# Varying an antibody against pyocin activator protein PrtN

The target is pyocin activator protein PrtN from Xanthomonadaceae: MSEDSLETKYLRTFGAVLSAAQTARILGYKSTASLAKARARGSLPFQMFLLPKRRGWFADTVDVAAFVDSAKASSGG

The starting antibody Fv, with its heavy chain (HC) and light chain (LC) each numbered sequentially, is: VH: QVQLQESGPGLVKPSETLSLTCTVSGFSVSSSRVHWVRQAPGKGLEWLGVIHYGGSTAYNTPFTSRLTISVDTSKNQFSLKLSSVTAADTAVYYCARSYALSLDHWGQGTLVTVSS VL: EIVLTQSPDFQSVTPKEKVTITCRASQSVWAILHWYQQKPDQSPKLLIKHAKTLVSGIPSRFSGSGSGTDFTLTINSLEAEDAATYYCQQSSLLPYTFGQGTKLEIK

A model of the two together, with the target as the first chain:
């Protein structure tokens, strides 16, 4: 019996992309505005992007899951 | 099977524009991020920039005025243009896919020589 | 920008010996640090992702450790085919950066 990876769990829950609101919630930002400041400063460890015919910024679910896993490993040391 | 292949002219004259294409297969361009990395002869790896299939880009600071990375999703192709080249731009140019923040698949590279 | 400094720049090594390569980051990259192997005239190949996760198909003699600013790639019992240049790379902060490389040669 194997446990689902965080990547698999996130892909099942959110699909391939995350909205700015979802990204902010996952990463613990107080608001999408706080996340937007980090994006504008270039301080996020992953790229956010625009999609055709969709409003707002998106992140790759796989990148966000990898970051969360890496942050847990570093802090759980 | 994930594959990336760089192509383009091997010789470019100084002051002209270096133009390369990365053709990808085995993964959807719409779900991937492609990076360009170069390596001058005998030197280390230098990250140039990244593009997502939606067209958003980020460039390394020294290249922000000269570098354009683009994507044509209908052709599964990513492109790099570097303007106003000099001999310092002579390098092997790689395209690479990122997955979970690491560069897990690389093209074989193409040497571009900047010479008169 | 995060500078990655590898040590040593070059090492001549005997087969079957243990080899240790270090990478120090100018600020914390958490565990978002990867190791690549590049043999002459070849493209880089991902060996270790996220500091310590061995990539599928890479021999178990390779291992990685560290977090924060100090990282180590270890090759237990070096083989002749391991003669290559090794790079660390961080994805914690844009722009992504590479270490200057460590070249291993066989004595």
């Amino acid at each position: 019996m194997s446990e689902d990876s965080l990547e698999t769990k996130y892909l099942r829950t959110f699909g391939a992309v995350l909205s700015a609101a979802q990204t902010a919630r996952i990463l613990g930002y107080k608001s999408t505005a706080s996340l937007a400041k980090a994006r504008a400063r270039g301080s996020l460890p992953f790229q956010m992007f625009l999609l055709p015919k969709r409003r707002g910024w998106f992140a790759d679910t796989v990148d966000v899951a990898a970051f969360v896993d890496s942050a847990k490993a570093s802090s759980g040391g | 099977q994930v594959q990336l292949q760089e192509s383009g002219p091997g010789l470019v004259k100084p002051s002209e524009t270096l133009s390369l294409t990365c053709t990808v297969s085995g993964f959807s361009v719409s779900s991937s991020r492609v990076h360009w990395v170069r390596q001058a002869p005998g030197k280390g790896l230098e990250w140039l920039g990244v593009i997502h299939y939606g067209g958003s880009t980020a460039y390394n600071t020294p290249f922000t005025s000269r570098l354009t990375i683009s994507v044509d999703t209908s052709k599964n192709q990513f492109s790099l243009k570097l303007s106003s080249v000099t001999a310092a731009d002579t390098a092997v140019y790689y395209c690479a896919r990122s997955y979970a923040l690491s560069l897990d698949h690389w093209g074989q590279g193409t040497l571009v020589t900047v010479s008169s | 920008e995060i500078v990655l400094t590898q040590s040593p720049d070059f090492q001549s090594v005997t087969p079957k010996e243990k080899v240790t390569i270090t990478c120090r980051a100018s600020q914390s990259v958490w565990a978002i640090l990867h190791w690549y192997q590049q043999k002459p005239d070849q493209s880089p190949k991902l060996l270790i992702k996220h500091a310590k996760t061995l990539v599928s198909g890479i021999p178990s003699r390779f291992s990685g450790s560290g977090s924060g600013t100090d990282f180590t790639l270890t090759i237990n019992s070096l083989e002749a085919e391991d003669a290559a240049t090794y790079y660390c790379q961080q994805s914690s902060l844009l722009p992504y950066t590479f270490g200057q490389g460590t070249k291993l040669e066989i004595k």

All structures and binding changes here are computed predictions, not laboratory measurements.

## 1. HC Gly54Leu/LC Ala31Val

We need a binder at least as good as the start. Does HC Gly54Leu/LC Ala31Val clear that bar?

Result: No, it is predicted to fall short.

Before the swaps, HC Gly54 in CDR-H2 grazes target Leu50, and the backbone of LC Ala31 in CDR-L1 hydrogen-bonds to target Ser70. Both swaps add bulk, but the variant cannot be placed reliably on the target, so crowding is only a guess. The start remains our working design.

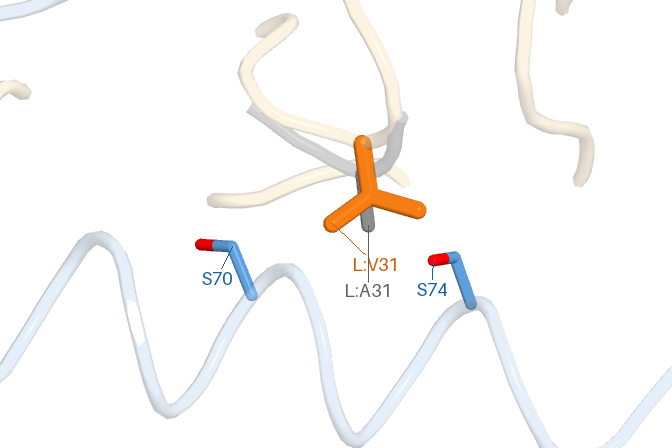
LC Ala31Val beside target Ser70 and Ser74, with the old side chain gray, the new one orange and target residues blue. Here and below, any dashes link polar atoms that lie close in one sampled model; a bond that most other predictions lack is treated as absent in the text.

## 2. HC His52Leu/Ala100Met

How would you rate HC His52Leu/Ala100Met as a change to binding?

Result: Harmful, the prediction says.

HC His52 in CDR-H2 rests against target Phe49, while HC Ala100 in CDR-H3 skims target Val62, Asp63 and Ala66. Leucine may miss the ring-to-ring contact, or methionine may need too much room. The variant's placement is too uncertain to tell, and we keep neither swap.

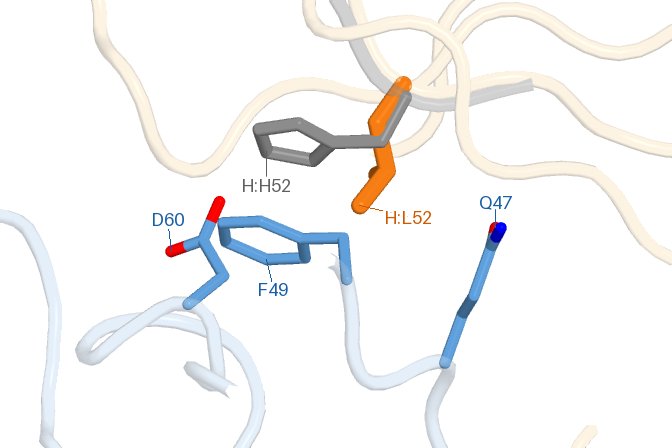
HC His52Leu, overlaid on the earlier pose, with target Gln47, Phe49 and Asp60.

## 3. HC Leu101Arg/LC Ser92Thr

Would HC Leu101Arg/LC Ser92Thr tighten or loosen the grip on the target?

Result: Loosen it, as modelled.

HC Leu101 in CDR-H3 nestles among target Phe46, Asp63, Ala66 and Phe67, and LC Ser92 in CDR-L3 brushes target Leu44 and Pro45. No dependable pose emerges for the variant. A long, charged arginine plausibly suits that mostly nonpolar patch poorly, although the threonine may contribute. The start stays.

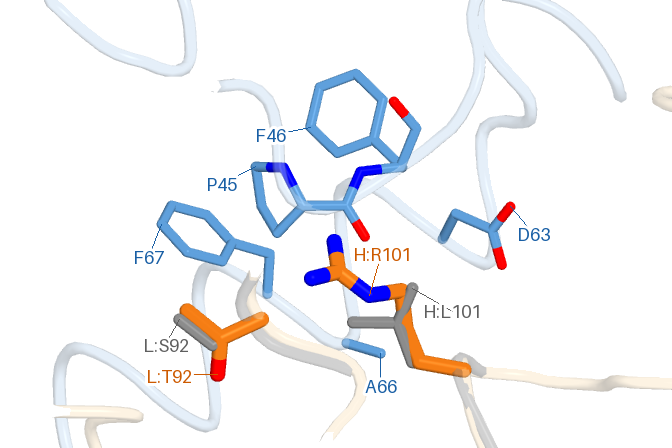
HC Leu101Arg/LC Ser92Thr, overlaid on the earlier pose, with target Pro45, Phe46, Asp63, Ala66 and Phe67.

## 4. HC Leu103Phe/LC Ile32Leu

Is HC Leu103Phe/LC Ile32Leu worse at binding than the working design?

Result: No, it is predicted to be far better.

Like the isoleucine before it, LC Leu32 in CDR-L1 lies against target Phe67 and Ser70 and hydrogen-bonds to the latter through its backbone. Next door, the backbones of LC Trp30 and Ala31 gain hydrogen bonds to target Ser74. HC position 103 in CDR-H3 has no lasting target contact with either side chain.

Leucine's different branching may let CDR-L1 settle along the target helix, or phenylalanine may brace the antibody from within. We cannot divide the credit, and both swaps enter the working design.

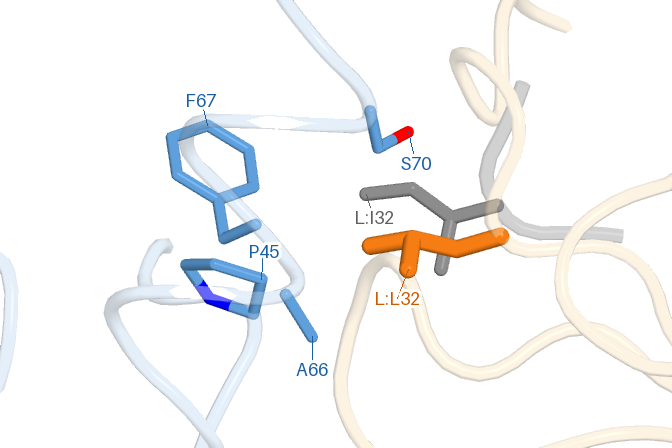
LC Ile32Leu with target Pro45, Ala66, Phe67 and Ser70.

## 5. HC Tyr99Ala/LC Ser91Asn

What does HC Tyr99Ala/LC Ser91Asn do to target engagement?

Result: Much weaker engagement is predicted.

HC Tyr99 in CDR-H3 hydrogen-bonds to target Glu7 and leans on both that residue and target Val62. Alanine only grazes target Asp63. LC position 91 in CDR-L3 skims target Pro45 either way, while LC Leu32 loses contact with target Phe67. The missing tyrosine is a plausible cause, but it is not tested alone. Both swaps are dropped.

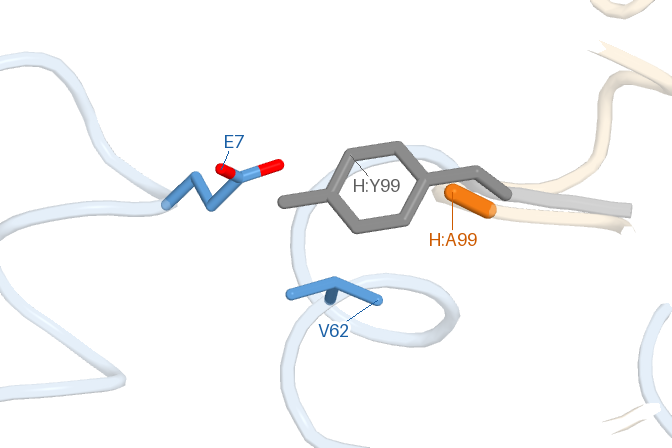
HC Tyr99Ala with target Glu7 and Val62.

## 6. LC Leu93Phe

Does LC Leu93Phe at least match the working design?

Result: No, its computed binding falls short.

Leucine and phenylalanine at this CDR-L3 position both sit against target Ser43. Elsewhere, HC Leu101 loses target Ala66, and LC Trp30 loses its backbone hydrogen bond to target Ser74. The larger ring may shift the antibody without finding a new partner, so leucine stays.

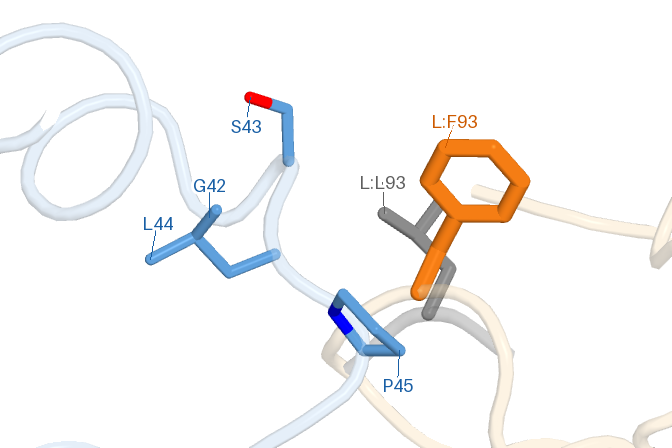
LC Leu93Phe with target Gly42, Ser43, Leu44 and Pro45.

## 7. HC Ser56Thr

How would you rate HC Ser56Thr?

Result: Beneficial to predicted binding.

In CDR-H2, threonine preserves serine's contact with target Phe49 and its hydrogen bond to the backbone of target Leu50, though its own backbone no longer bonds to target Gln47. HC Ala100 now presses on target Val62. Meanwhile, HC Leu101 loses target Ala66, LC Leu32 loses target Phe67, and LC Ala31 loses its bond to target Ser74.

These mixed changes do not explain the gain by themselves. Perhaps threonine's branch steadies the hydroxyl in a useful orientation. The swap joins the working design.

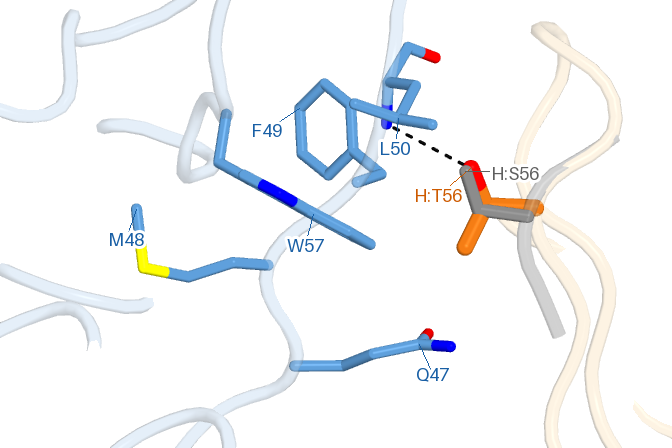
HC Ser56Thr with target Gln47, Phe49, Leu50 and Trp57.

## 8. HC Arg33Ser/LC Trp30Leu

Would HC Arg33Ser/LC Trp30Leu tighten or loosen the grip?

Result: It is expected to loosen it.

HC Arg33 in CDR-H1 forms salt bridges with target Asp60 and Asp63, hydrogen-bonds to target Gln47, and lies along that residue and target Phe49. Serine retains only a faint touch on the glutamine. LC Leu30 still covers target Phe67, Ser70 and Ala71, as tryptophan does, and adds target Ser74.

Some new packing appears elsewhere, but HC Ala100 leaves target Val62 and HC Leu101 loses its backbone bond to target Asp63. Vacating the arginine's space may be the main cost, though the pair cannot prove it. Neither swap is kept.

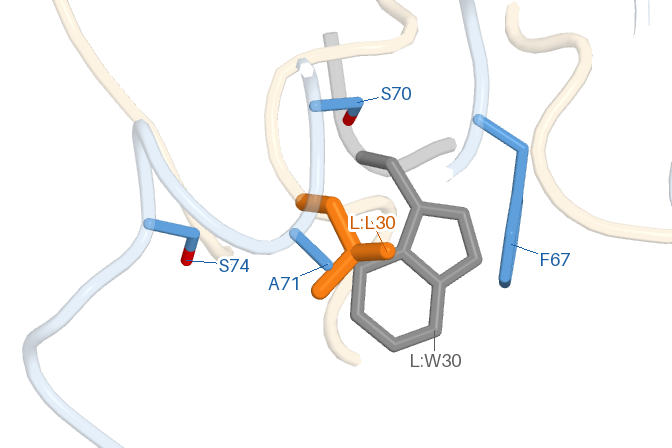
LC Trp30Leu with target Phe67, Ser70, Ala71 and Ser74.

## 9. HC Leu101Tyr

Does HC Leu101Tyr bind worse than the working design?

Result: Yes, far worse in the prediction.

HC Leu101 now contacts target Asp63 and hydrogen-bonds to it through the leucine backbone. Tyrosine reaches target Phe46, Asp63, Ala66 and Phe67 and bonds to the aspartate's backbone instead, while HC Ala100 loses target Val62. Broader contact need not mean a better fit: the ring may displace CDR-H3. We keep leucine.

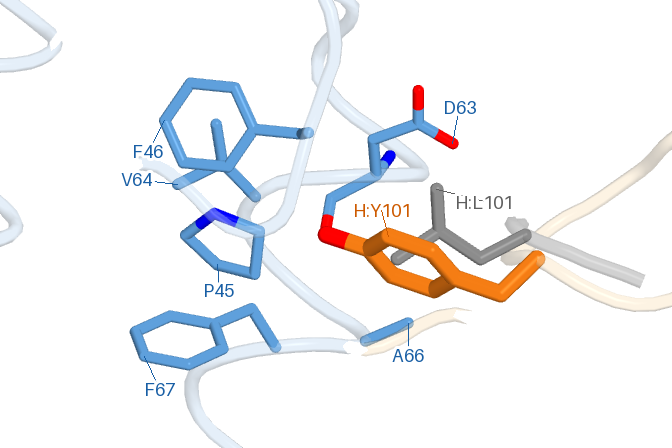
HC Leu101Tyr with target Phe46, Asp63, Ala66 and Phe67.

## 10. HC Tyr99Lys/Ala100Lys

What follows for engagement from HC Tyr99Lys/Ala100Lys?

Result: Modelled engagement is much weaker.

HC Lys99 gives up tyrosine's contacts with target Glu7 and Val62 and hardly reaches target Asp63. HC Lys100 keeps alanine's contact with target Val62, adding a salt bridge to target Glu7 and a backbone bond to target Asp63. Those additions look favorable, so the contacts explain little. Partly burying adjacent charges may cost more than the salt bridge returns. The working design stands.

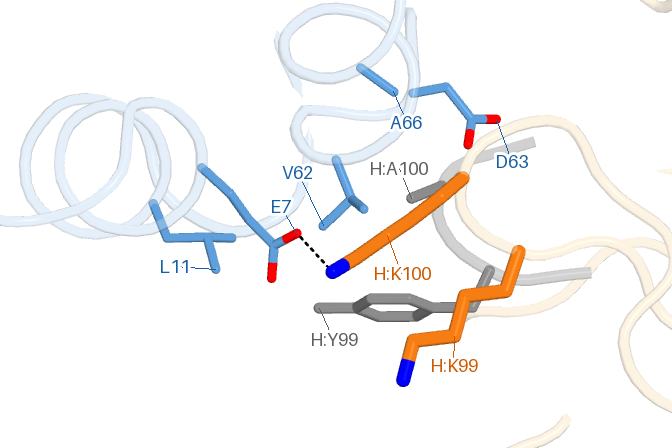
HC Tyr99Lys/Ala100Lys with target Glu7, Val62 and Asp63.

## 11. HC Tyr99Lys/Leu101Ala

Does HC Tyr99Lys/Leu101Ala clear the bar set by the working design?

Result: No, it is predicted to fall far short.

HC Lys99 finds no stable partner to replace those of tyrosine. HC Ala101 merely brushes target Asp63, without leucine's backbone bond, and HC Ala100 slips off target Val62. LC Leu93 regains target Ser43, but that apparently cannot offset the losses across CDR-H3. Both swaps are discarded.

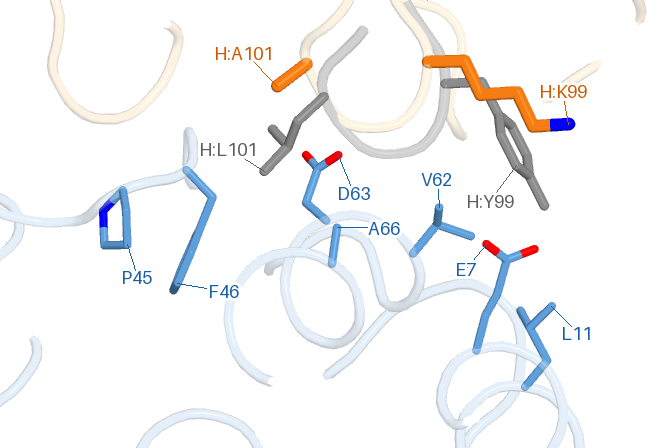
HC Tyr99Lys/Leu101Ala with target Glu7, Phe46, Val62, Asp63 and Ala66.

## 12. HC Thr56Leu

How does HC Thr56Leu rate?

Result: Very harmful to computed binding.

Leucine meets target Gln47 and Trp57 in place of target Phe49, and it has no hydroxyl for the backbone of target Leu50. Serine and threonine both make that hydrogen bond, which suggests that a small polar side chain matters more here than extra nonpolar surface. Threonine stays.

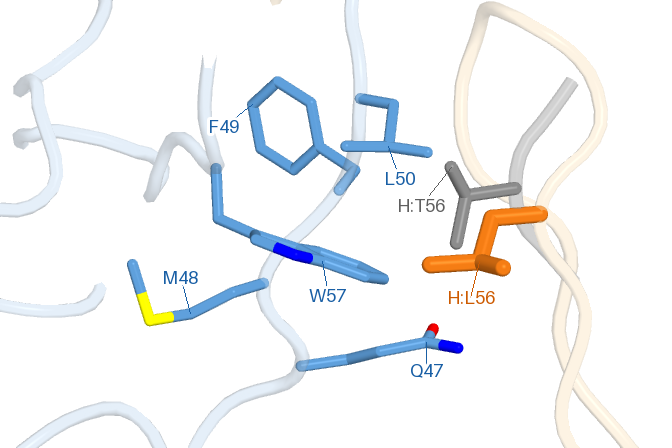
HC Thr56Leu with target Gln47, Phe49, Leu50 and Trp57.

## 13. LC Leu32Gly/Ser91Phe

Would LC Leu32Gly/Ser91Phe tighten or loosen the hold?

Result: Loosen it greatly, by prediction.

LC Gly32 offers target Ser70 a backbone hydrogen bond in place of leucine's packing, and LC Trp30 loses contact with that serine. LC Phe91, despite its size, still only skims target Pro45. HC Leu101 gains target Ala66 and Phe67, while HC Ala100 loses target Val62. Glycine may leave CDR-L1 too flexible, or phenylalanine may crowd its neighbors. Neither goes forward.

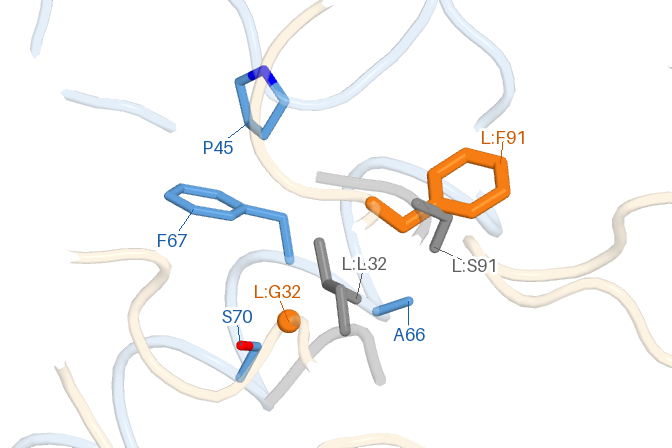
LC Leu32Gly/Ser91Phe with target Pro45, Ala66, Phe67 and Ser70.

## 14. HC Leu101Asn

Is HC Leu101Asn a worse binder than the working design?

Result: Yes, it is computed to be much worse.

Asparagine still lies against target Asp63, but the backbone hydrogen bond disappears. Since asparagine is polar and roughly leucine's size, the site seems to need nonpolar character as well as a suitable shape. Leucine remains.

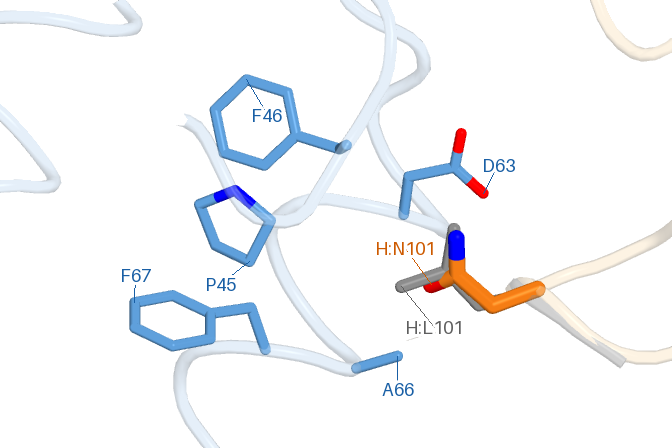
HC Leu101Asn with target Phe46, Asp63, Ala66 and Phe67.

## 15. HC Arg33Trp/Tyr99Asn

What does HC Arg33Trp/Tyr99Asn mean for engagement?

Result: Stronger engagement is predicted.

HC Trp33 gives up arginine's salt bridges and its hydrogen bonds to target Gln47. It spreads across target Gln47, Met48 and Phe49 and hydrogen-bonds to target Asp60. HC Asn99 loses tyrosine's hold on target Glu7 and only grazes target Val62 and Asp63.

A broad ring carrying a hydrogen-bond donor plausibly suits this target loop, although neither swap is tested alone. In this combination, both the salt bridges and the tyrosine are dispensable. The pair enters the working design.

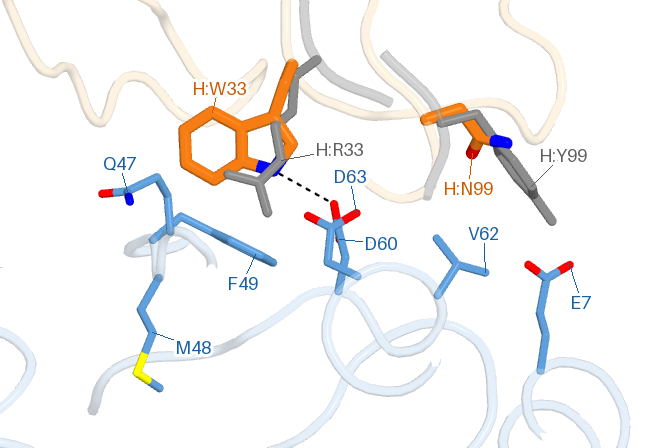
HC Arg33Trp/Tyr99Asn with target Glu7, Gln47, Met48, Phe49, Asp60, Val62 and Asp63.

## 16. HC Thr56Met/LC Ser91Met

Is HC Thr56Met/LC Ser91Met at least as good as the working design?

Result: No, its predicted binding falls short.

HC Met56 keeps target Phe49 and reaches target Trp57, but forfeits the hydrogen bond to the backbone of target Leu50. HC Trp33 also loses target Met48. LC Met91, like serine, scarcely meets target Pro45. The missing hydroxyl is again a likely cause, though the LC swap may share the blame. We keep neither.

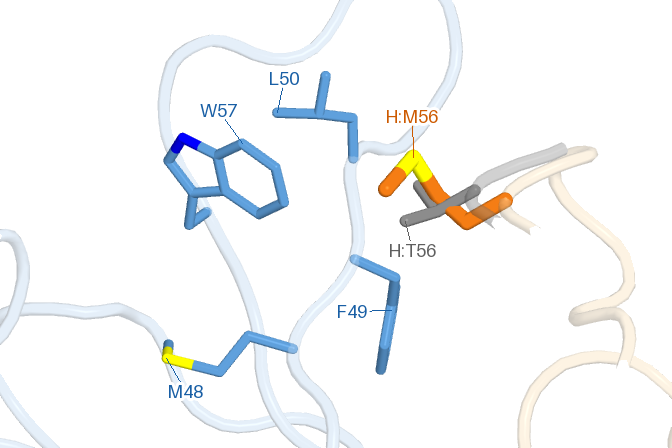
HC Thr56Met with target Met48, Phe49, Leu50 and Trp57.

## What the target wants from a binder

The best of the series is design 15, which carries HC Arg33Trp/Ser56Thr/Tyr99Asn/Leu103Phe and LC Ile32Leu. Its interface is modelled with confidence, and it is predicted to bind far better than the start.

Its sequence is: VH: QVQLQESGPGLVKPSETLSLTCTVSGFSVSSSWVHWVRQAPGKGLEWLGVIHYGGTTAYNTPFTSRLTISVDTSKNQFSLKLSSVTAADTAVYYCARSNALSFDHWGQGTLVTVSS VL: EIVLTQSPDFQSVTPKEKVTITCRASQSVWALLHWYQQKPDQSPKLLIKHAKTLVSGIPSRFSGSGSGTDFTLTINSLEAEDAATYYCQQSSLLPYTFGQGTKLEIK

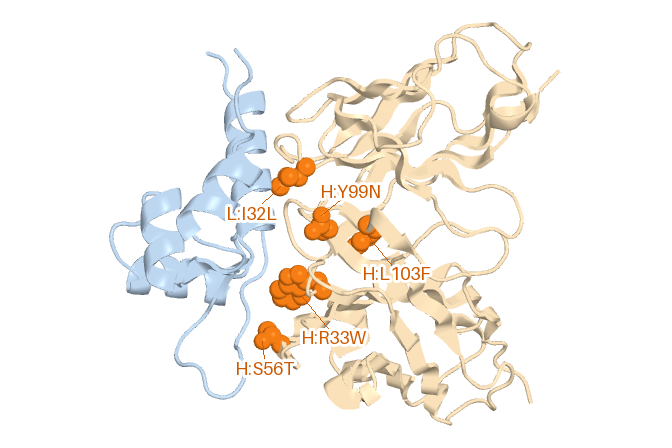
The whole final complex, with the target pale blue, the binder pale orange and side chains that differ from the start as orange spheres.

Along the target loop from Gln47 to Leu50, the predictions favor a large side chain able to donate a hydrogen bond at HC 33, with tryptophan doing best alongside HC Asn99. They retain HC His52 against target Phe49. At HC 56 they favor a small hydroxyl side chain, preferably threonine, bonded to the target backbone.

Along the helical stretch from target Val62 to Ser74, they favor small HC Ala100 and medium-sized, nonpolar HC Leu101. LC Trp30, Ala31 and Leu32 supply packing and backbone hydrogen bonds around target Ser70 and Ser74, with HC Phe103 possibly helping indirectly.

The predictions argue most directly against tyrosine or asparagine at HC 101, leucine at HC 56 and phenylalanine at LC 93. Paired swaps also caution against serine at HC 33, glycine at LC 32, added bulk at LC 91 and positive charges from HC 99 to 101.